Minibinder variants against an actinomycete acyl dehydratase

The target is an acyl dehydratase from Actinomycetes.

Target sequence: MRRLGHPADLTALVGTELGVSRWRTVDQDAVDRFAALTGDRQWLHVDPERAATGPFGRPVAHGFLVISLVPAMLDEVIEVAGVDHTLNKGVDRIRIVAPVPVGSRVRARFDLPSARVRPLGYVEAVFEASVQVEGVADPVLRVAVTYLYRVVEAAGPAKPLPLR

Starting binder sequence: SKYDIPAVYDDYREYADDVEFLFRVGVLSRSEALSILSEKIAFVDEVYRTVDDSDLEGKRILRALRRLIAAAYERVRNAQ

Predicted complex (target, then binder):
């Protein structure tokens, strides 16, 4: 776990690997709940009996479920203090390379290709996640997530900050 | 000109993008976003007035920047 006292401290970590999350299990209950929440009830995910005779031989997690785990896995790798709030600015360059079988353990490695101080009291950071399934050598999913951290000293009514 | 025109272009293009994003996610009201973008257009016009008439490239860059910020202004103004 990396612990930063201020969002601007991310700029010193650009070009580095931040860390690797813990393993977590993606079980059928999680998949069924995601299906119910989103309405994506495709038999590949929620019908183990039919999935057993399907293209993967077993039920698989939704690709979007795996993507949705990335913020929680990032929170296991880095903690940033001095933050009023965080906005999701973008999710980009999604590559889904292989399925995540139900019952698998997943984790993510995070790299920091970019972090920049932005106007209006924000720090922008781009995190690259490489999601791994336990027992599978190559990542099964890659994604870049872009955060804007609003620094606490800028909190209050939205006003432009002076450019430097 | 006393300004680093390529740097002004990069900084103010990104600033306009940030303002539009903050408007779309509800952090800035329409009126706040339009006010900020108007101020940036006025600043670009001020920089333009400082550029020597012979600096055709500097003028070209600032006109392109002004168009980018004006387009963001119109998108904010016309957003539902």
């Amino acid at each position: 776990m990396r612990r930063l006292g201020h969002p601007a401290d991310l700029t010193a970590l650009v070009g580095t690997e931040l860390g690797v999350s813990r393993w977590r299990t993606v079980d059928q209950d999680a998949v069924d709940r995601f299906a119910a929440l989103t309405g994506d009830r495709q038999w590949l995910h929620v019908d183990p009996e039919r999935a057993a005779t399907g293209p993967f031989g077993r039920p698989v997690a939704h690709g979007f479920l795996v993507i949705s785990l990335v913020p929680a896995m990032l929170d296991e790798v880095i903690e940033v203090a001095g933050v009023d709030h965080t906005l999701n600015k973008g999710v980009d360059r999604i590559r889904i390379v292989a399925p995540v079988p139900v019952g698998s353990r997943v984790r993510a490695r995070f790299d920091l290709p970019s972090a920049r101080v932005r106007p209006l009291g924000y720090v922008e950071a781009v995190f690259e996640a490489s999601v791994q399934v336990e027992g599978v050598a190559d990542p099964v999913l890659r994604v870049a997530v872009t955060y804007l951290y609003r620094v606490v000293e800028a909190a209050g009514p939205a006003k432009p900050l002076p450019l430097r | 000109s006393k300004y680093d025109i390529p740097a002004v272009y990069d900084d103010y293009r990104e600033y306009a993008d940030d303002v539009e994003f903050l408007f779309r996610v509800g952090v800035l009201s329409r009126s706040e976003a339009l006010s900020i973008l108007s101020e940036k257009i006025a600043f670009v016009d001020e920089v333009y007035r400082t550029v020597d008439d012979s600096d055709l490239e500097g003028k070209r860059i600032l006109r392109a920047l002004r168009r980018l910020i004006a387009a963001a202004y119109e998108r904010v103004r016309n957003a539902q």

All structures here are computed rather than measured, so every effect on binding is a prediction.

Round 1. What does D18M, in the binder's first helix, do to the starting design? Result: The mutation is predicted to be beneficial, and this variant becomes the running best. The starting binder cannot be placed reliably on the target, whereas M18 settles against target R118, P119, Y122 and L148. A flexible, nonpolar methionine probably suits these rings and hydrocarbon surfaces better than a short, charged aspartate.

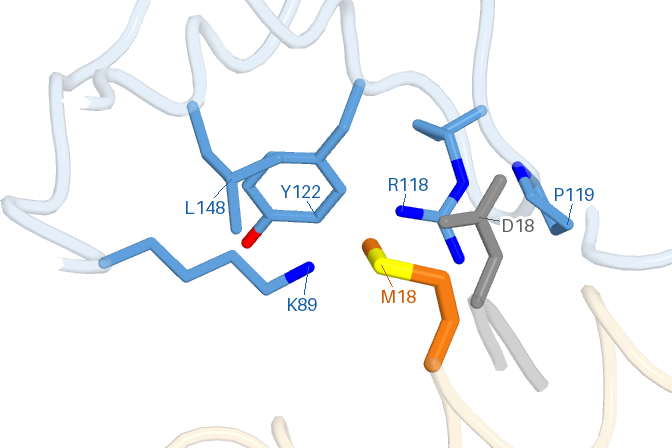
D18M beside target K89, R118, P119, Y122 and L148, with the old side chain gray, the new one orange and target residues blue. In every panel, a dashed line is a polar contact in that particular model; the text follows the consensus of the predictions, so the two can differ.

Round 2. How does the first-helix pair A7G/D11Y compare with the running best? Result: It is predicted to be neutral and is not kept. Neither original residue holds a steady contact. In the variant, Y11 lies against target L161 and P162, G7 grazes P162, and binder D4 also meets that proline. The added contacts bring no net gain, perhaps because glycine costs some helix stability.

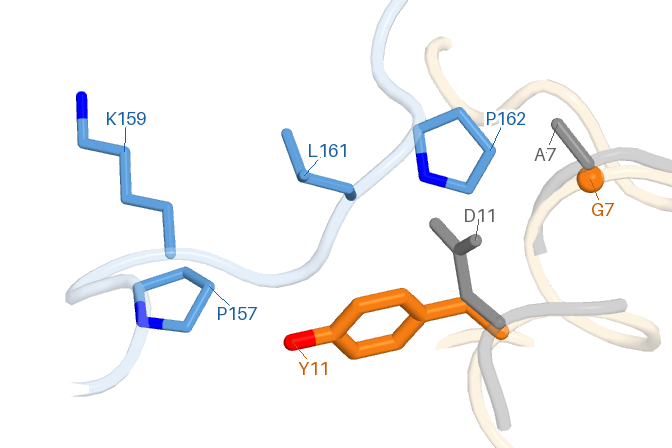
A7G/D11Y with target P157, K159, L161 and P162.

Round 3. What happens when M18Y puts an aromatic ring in the first helix? Result: The variant is less likely to bind, by the model, so M18 stays. Methionine fits against target R118, P119, Y122 and L148, but with tyrosine the binder has no dependable placement. The site may be unable to accommodate a rigid, bulky ring with a polar tip.

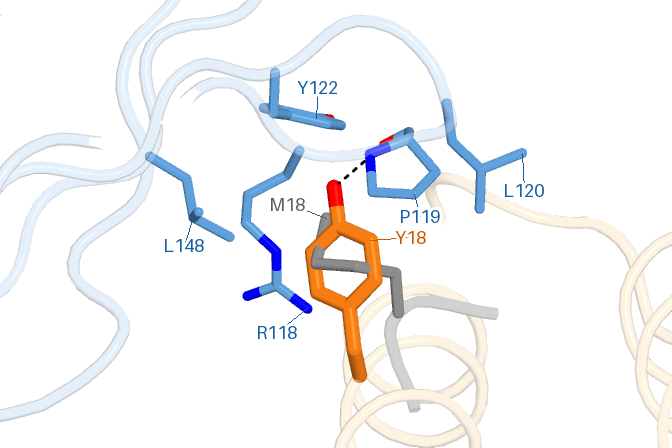
M18Y with target R118, P119, L120, Y122 and L148.

Round 4. What is the effect of Y3K/D17G, in the binder's opening loop and first helix? Result: The pair is expected to hurt and is dropped. Position 3 has no lasting contact as either residue, and glycine gives up only D17's faint contact with target R118. The contacts explain little. Glycine may loosen the helix, and both mutations make the binder less negative near a positively charged site.

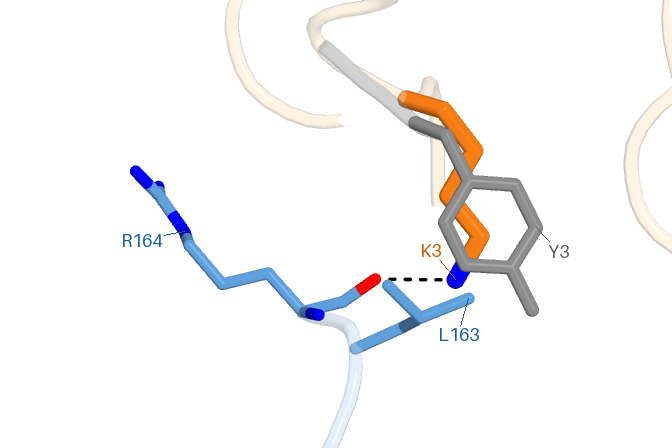
Y3K with target L163 and R164, the old binder overlaid on the new pose.

Round 5. Does F21V, a smaller side chain late in the first helix, change the outlook? Result: It is predicted to be neutral, and the running best keeps F21. Phenylalanine rests on target K89 and L148, while valine reaches only K89 and the binder shifts. A small nonpolar residue appears tolerable here, possibly because the shift compensates for the lost contact.

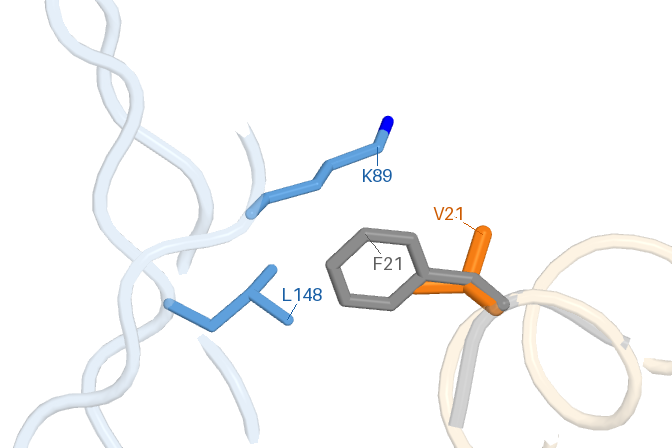
F21V with target K89 and L148, the old binder overlaid on the new pose.

Round 6. What follows from V19A, also in the first helix? Result: The mutation is expected to help and joins D18M in the running best. Both valine and alanine only brush target L120, but the binder repositions. Binder E14 gains contact with target P119 as M18 loses it, and binder I36 meets target L120. The benefit plausibly comes from the smaller side chain letting the helices sit differently.

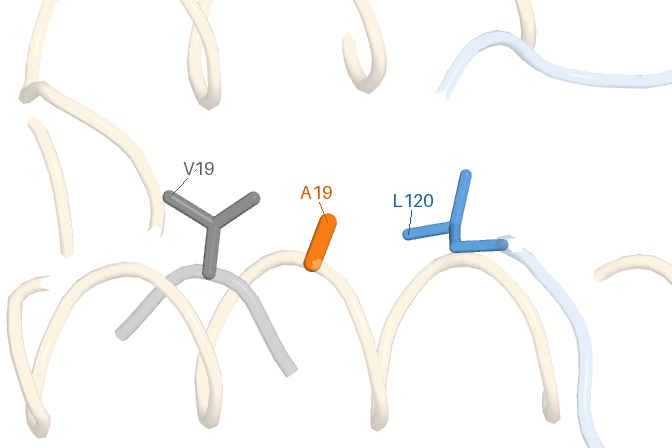
V19A with target L120.

Round 7. How does the binder fare with M18Y/L22F in its first helix? Result: The pair is predicted to be strongly deleterious and is discarded. In the running best, M18 contacts target R118, Y122 and L148, and binder L22 covers target L120 and Y122. With two aromatic replacements, no reliable complex emerges. Crowding is a reasonable guess, but M18Y is already unfavorable alone in round 3, so the share due to L22F is unknown.

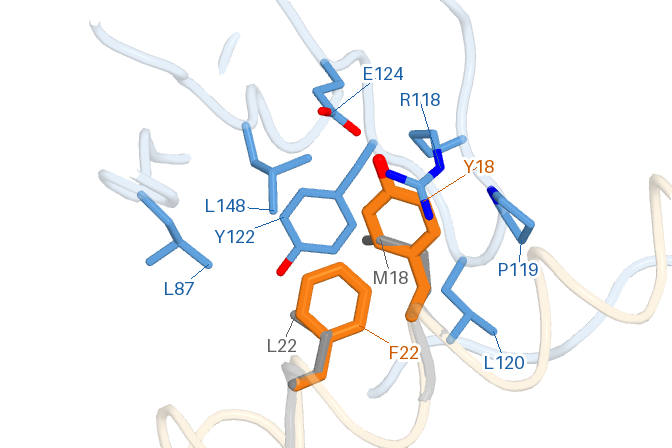
M18Y/L22F overlaid on the earlier pose, with target L87, R118, P119, L120, Y122, E124 and L148.

Round 8. What comes of E14M/E32Y, which replaces a glutamate in each of the first two helices? Result: The variant is far less likely to bind, by the model, and both glutamates stay. Binder E14 forms salt bridges with target R116 and R118 and lies against R118 and P119, while binder E32 has no regular partner on the target. The variant has no convincing placement. Losing the salt bridges is the likelier cause, although neither mutation is tested alone.

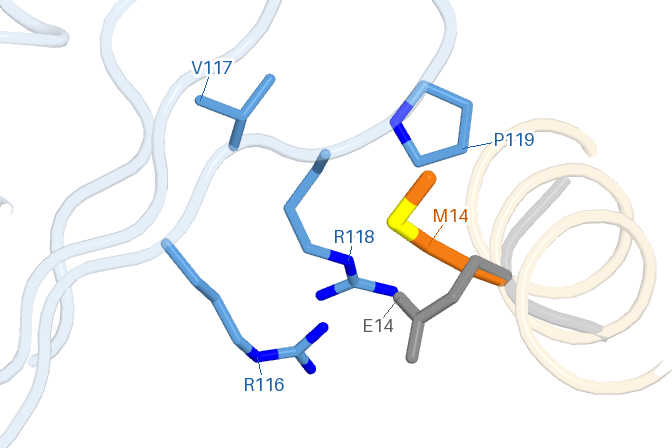
E14M overlaid on the earlier pose, with target R116, V117, R118 and P119.

Round 9. What do two conservative first-helix mutations, D17E/F21Y, do together? Result: They are predicted to be beneficial, and both enter the running best. D17 by now pairs with target K89 and R118, whereas E17 pairs only with R118. Y21 keeps phenylalanine's contacts with target K89 and L148. These contacts do not explain the gain. Glutamate's longer reach or tyrosine's more polar edge might contribute, but their effects cannot be separated.

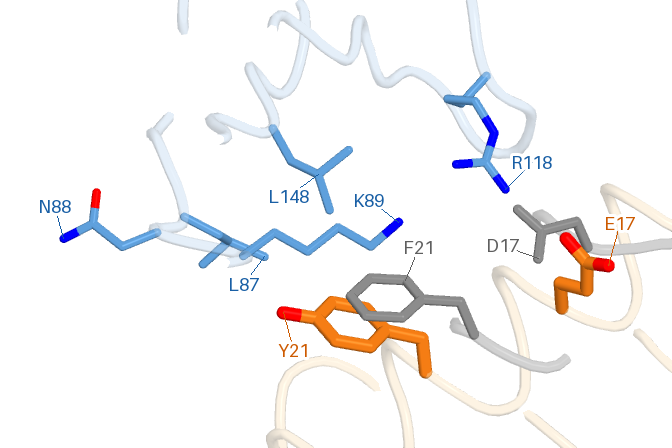
D17E/F21Y with target L87, N88, K89, R118 and L148.

Round 10. How does D11Y perform on its own? Result: It is expected neither to help nor to hurt, and D11 remains. Aspartate skims target P119, while tyrosine leans on target P160. Elsewhere, binder Y3 gains a backbone hydrogen bond to target R164, which binder D4 also touches. As in round 2, extra contact with the target's C-terminal tail does not by itself improve the prediction.

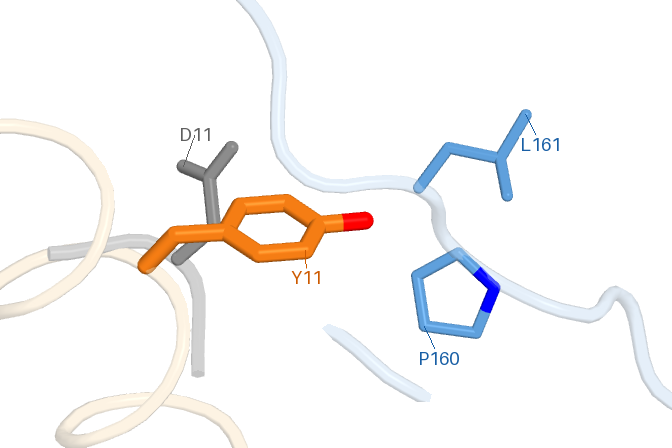
D11Y with target P160 and L161.

Round 11. What if E14K/Y21R places two positive side chains on the first helix? Result: The pair is expected to hurt greatly and is not adopted. In the running best, E14 bridges target R116 and R118 and touches P119, while binder Y21 sits on target K89 and L148. The variant cannot be positioned with any certainty. Repulsion is a likely reason, since each new positive charge would face a like charge on the target, and either mutation could be responsible.

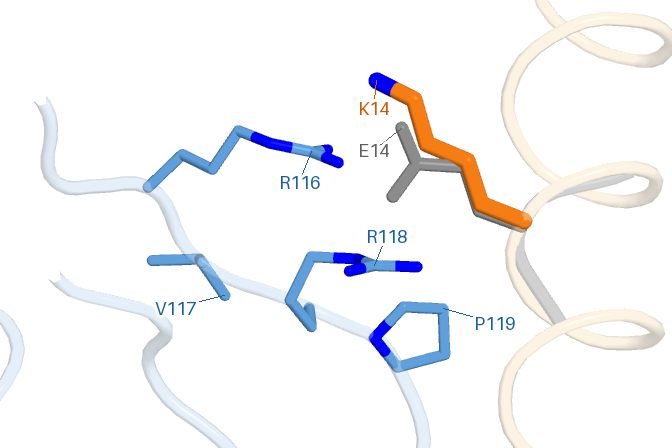
E14K overlaid on the earlier pose, with target R116, V117, R118 and P119.

Round 12. What does K40L do in the binder's second helix? Result: The variant is about as likely to bind as the running best, by the model, so K40 is retained. Lysine makes only glancing contact with target P160. Leucine rests against target L161, and binder Y15 picks up target P162. Pairing two leucines is chemically reasonable, and the contacts do not show why it brings no advantage.

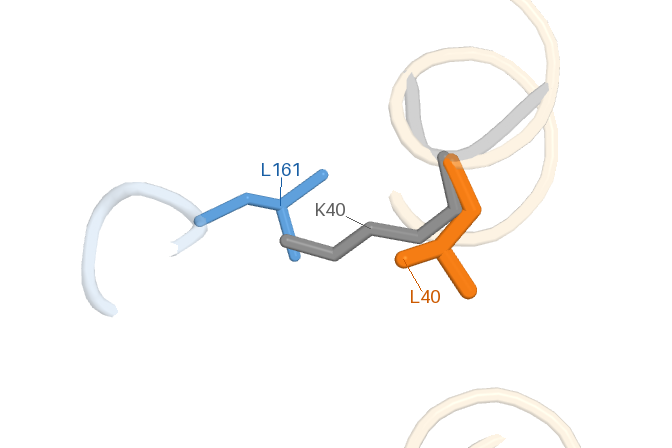
K40L with target L161, the old binder overlaid on the new pose.

Round 13. What happens when M18D/Y21F restores two starting residues? Result: The pair is predicted to be deleterious, and the running best stands. F21 touches target K89 and L148 just as Y21 does. D18 forms a salt bridge with target R118 but gives up methionine's packing against R118, P119, Y122 and L148. Together with round 1, this suggests that nonpolar coverage at binder position 18 is worth more than a charge pair, though Y21F may also contribute.

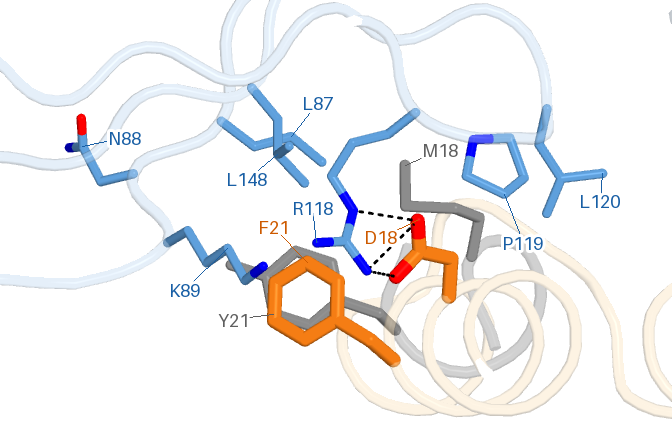
M18D/Y21F with target L87, N88, K89, R118, P119, L120 and L148.

Round 14. How does the binder respond to Y3T in its opening loop? Result: The mutation is predicted to be neutral and is not carried forward. Tyrosine only just reaches target L163, and threonine makes no persistent contact. In this pose, the ring apparently contributes little that could be lost.

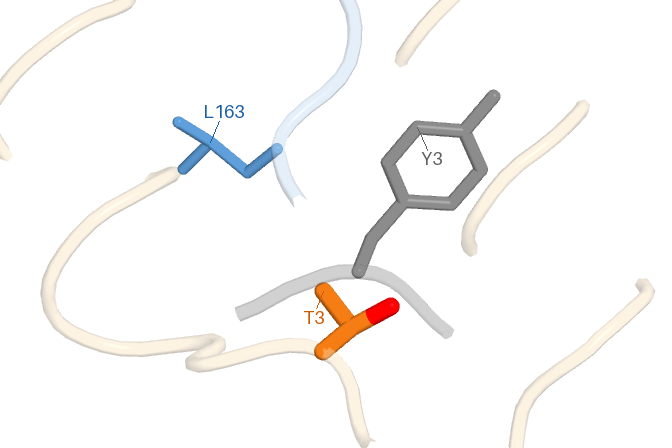
Y3T with target L163.

Round 15. What is the outcome of D4L/L22Y, in the opening loop and first helix? Result: By the model, the variant is much less likely to bind, and it is set aside. Binder D4 has no stable contact beforehand, whereas L22 nestles against target L120 and Y122. Afterward, no trustworthy arrangement is found. As in round 7, an aromatic ring at position 22 may be too large, but both rounds include a second mutation.

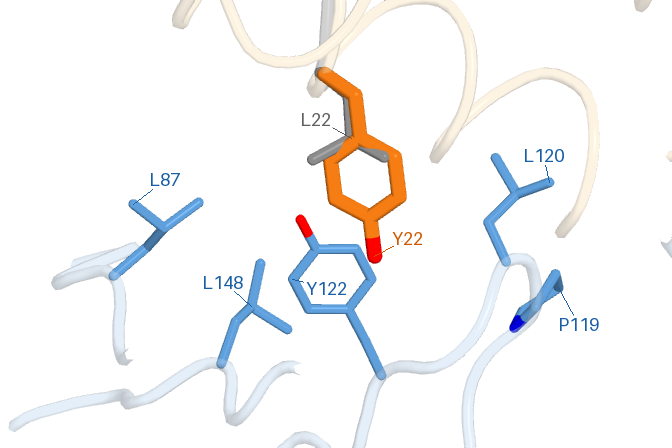
L22Y with target L87, P119, L120, Y122 and L148.

Round 16. How does D11E/F43V, spanning the first two helices, compare? Result: The pair is expected to help and is added to the running best. Before, D11 lightly touches target P119 and binder F43 has no consistent contact. Now the binder shifts, with E11 against target K159 and V43 against target L161. Binder S1 and K2 also gain backbone hydrogen bonds to target R164, and K2 meets target L163. The target's tail may fit better along the binder, though neither mutation can be credited alone.

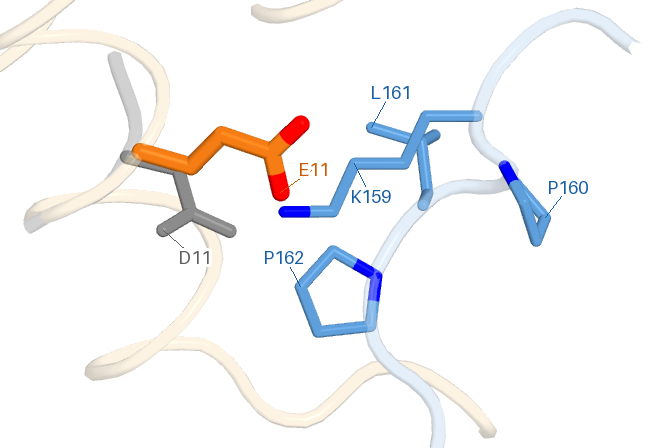
D11E with target K159, P160, L161 and P162.

Round 17. What does Y21Q do in the first helix? Result: It is predicted to be deleterious, so Y21 stays. Tyrosine contacts target K89 and L148, while glutamine keeps only K89. Valine also loses L148 in round 5 without a penalty, so that loss is an incomplete explanation. Glutamine's polarity may matter, or the position may be less forgiving in this later design.

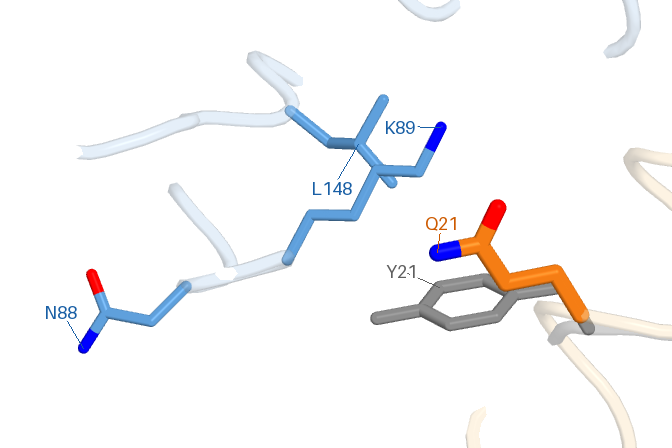
Y21Q with target N88, K89 and L148.

The best design overall comes from round 16 and differs from the start by D11E/D17E/D18M/V19A/F21Y/F43V. By the model, it is far more likely to bind than the starting design, and its interface is predicted with confidence.

Final binder sequence: SKYDIPAVYDEYREYAEMAEYLFRVGVLSRSEALSILSEKIAVVDEVYRTVDDSDLEGKRILRALRRLIAAAYERVRNAQ

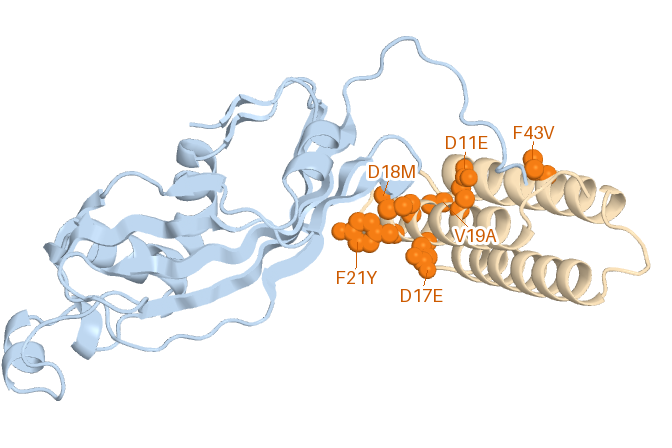
The whole final complex, with the target pale blue, the binder pale orange and side chains that differ from the start as orange spheres.

The predictions favor a binder whose first helix offers acidic residues beside a nonpolar patch. Binder E14 pairs with target R116 and R118, and binder E17 adds a second salt bridge to R118. Position 18 does best with methionine, which covers target R118, Y122 and L148, while leucine at 22 covers target L120 and Y122. Position 21 suits an aromatic or nonpolar side chain against target K89, with tyrosine in the best design. Alanine is preferred to valine at 19, apparently for how it lets the binder sit.

In the best design, the target's tail also runs along the binder. The first four binder residues make backbone hydrogen bonds with target P162 and R164, binder E11 meets target K159, binder Y12 and V43 meet target L161, and binder D55 pairs with target R164. Simply adding tail contacts through tyrosine at 11 or leucine at 40 brings no predicted gain.

The predictions argue most directly against aspartate or tyrosine at binder position 18 and glutamine at 21. On the less certain evidence of paired mutations, they also disfavor removing or reversing the charge at 14, glycine at 17, arginine at 21 and aromatic rings at 22.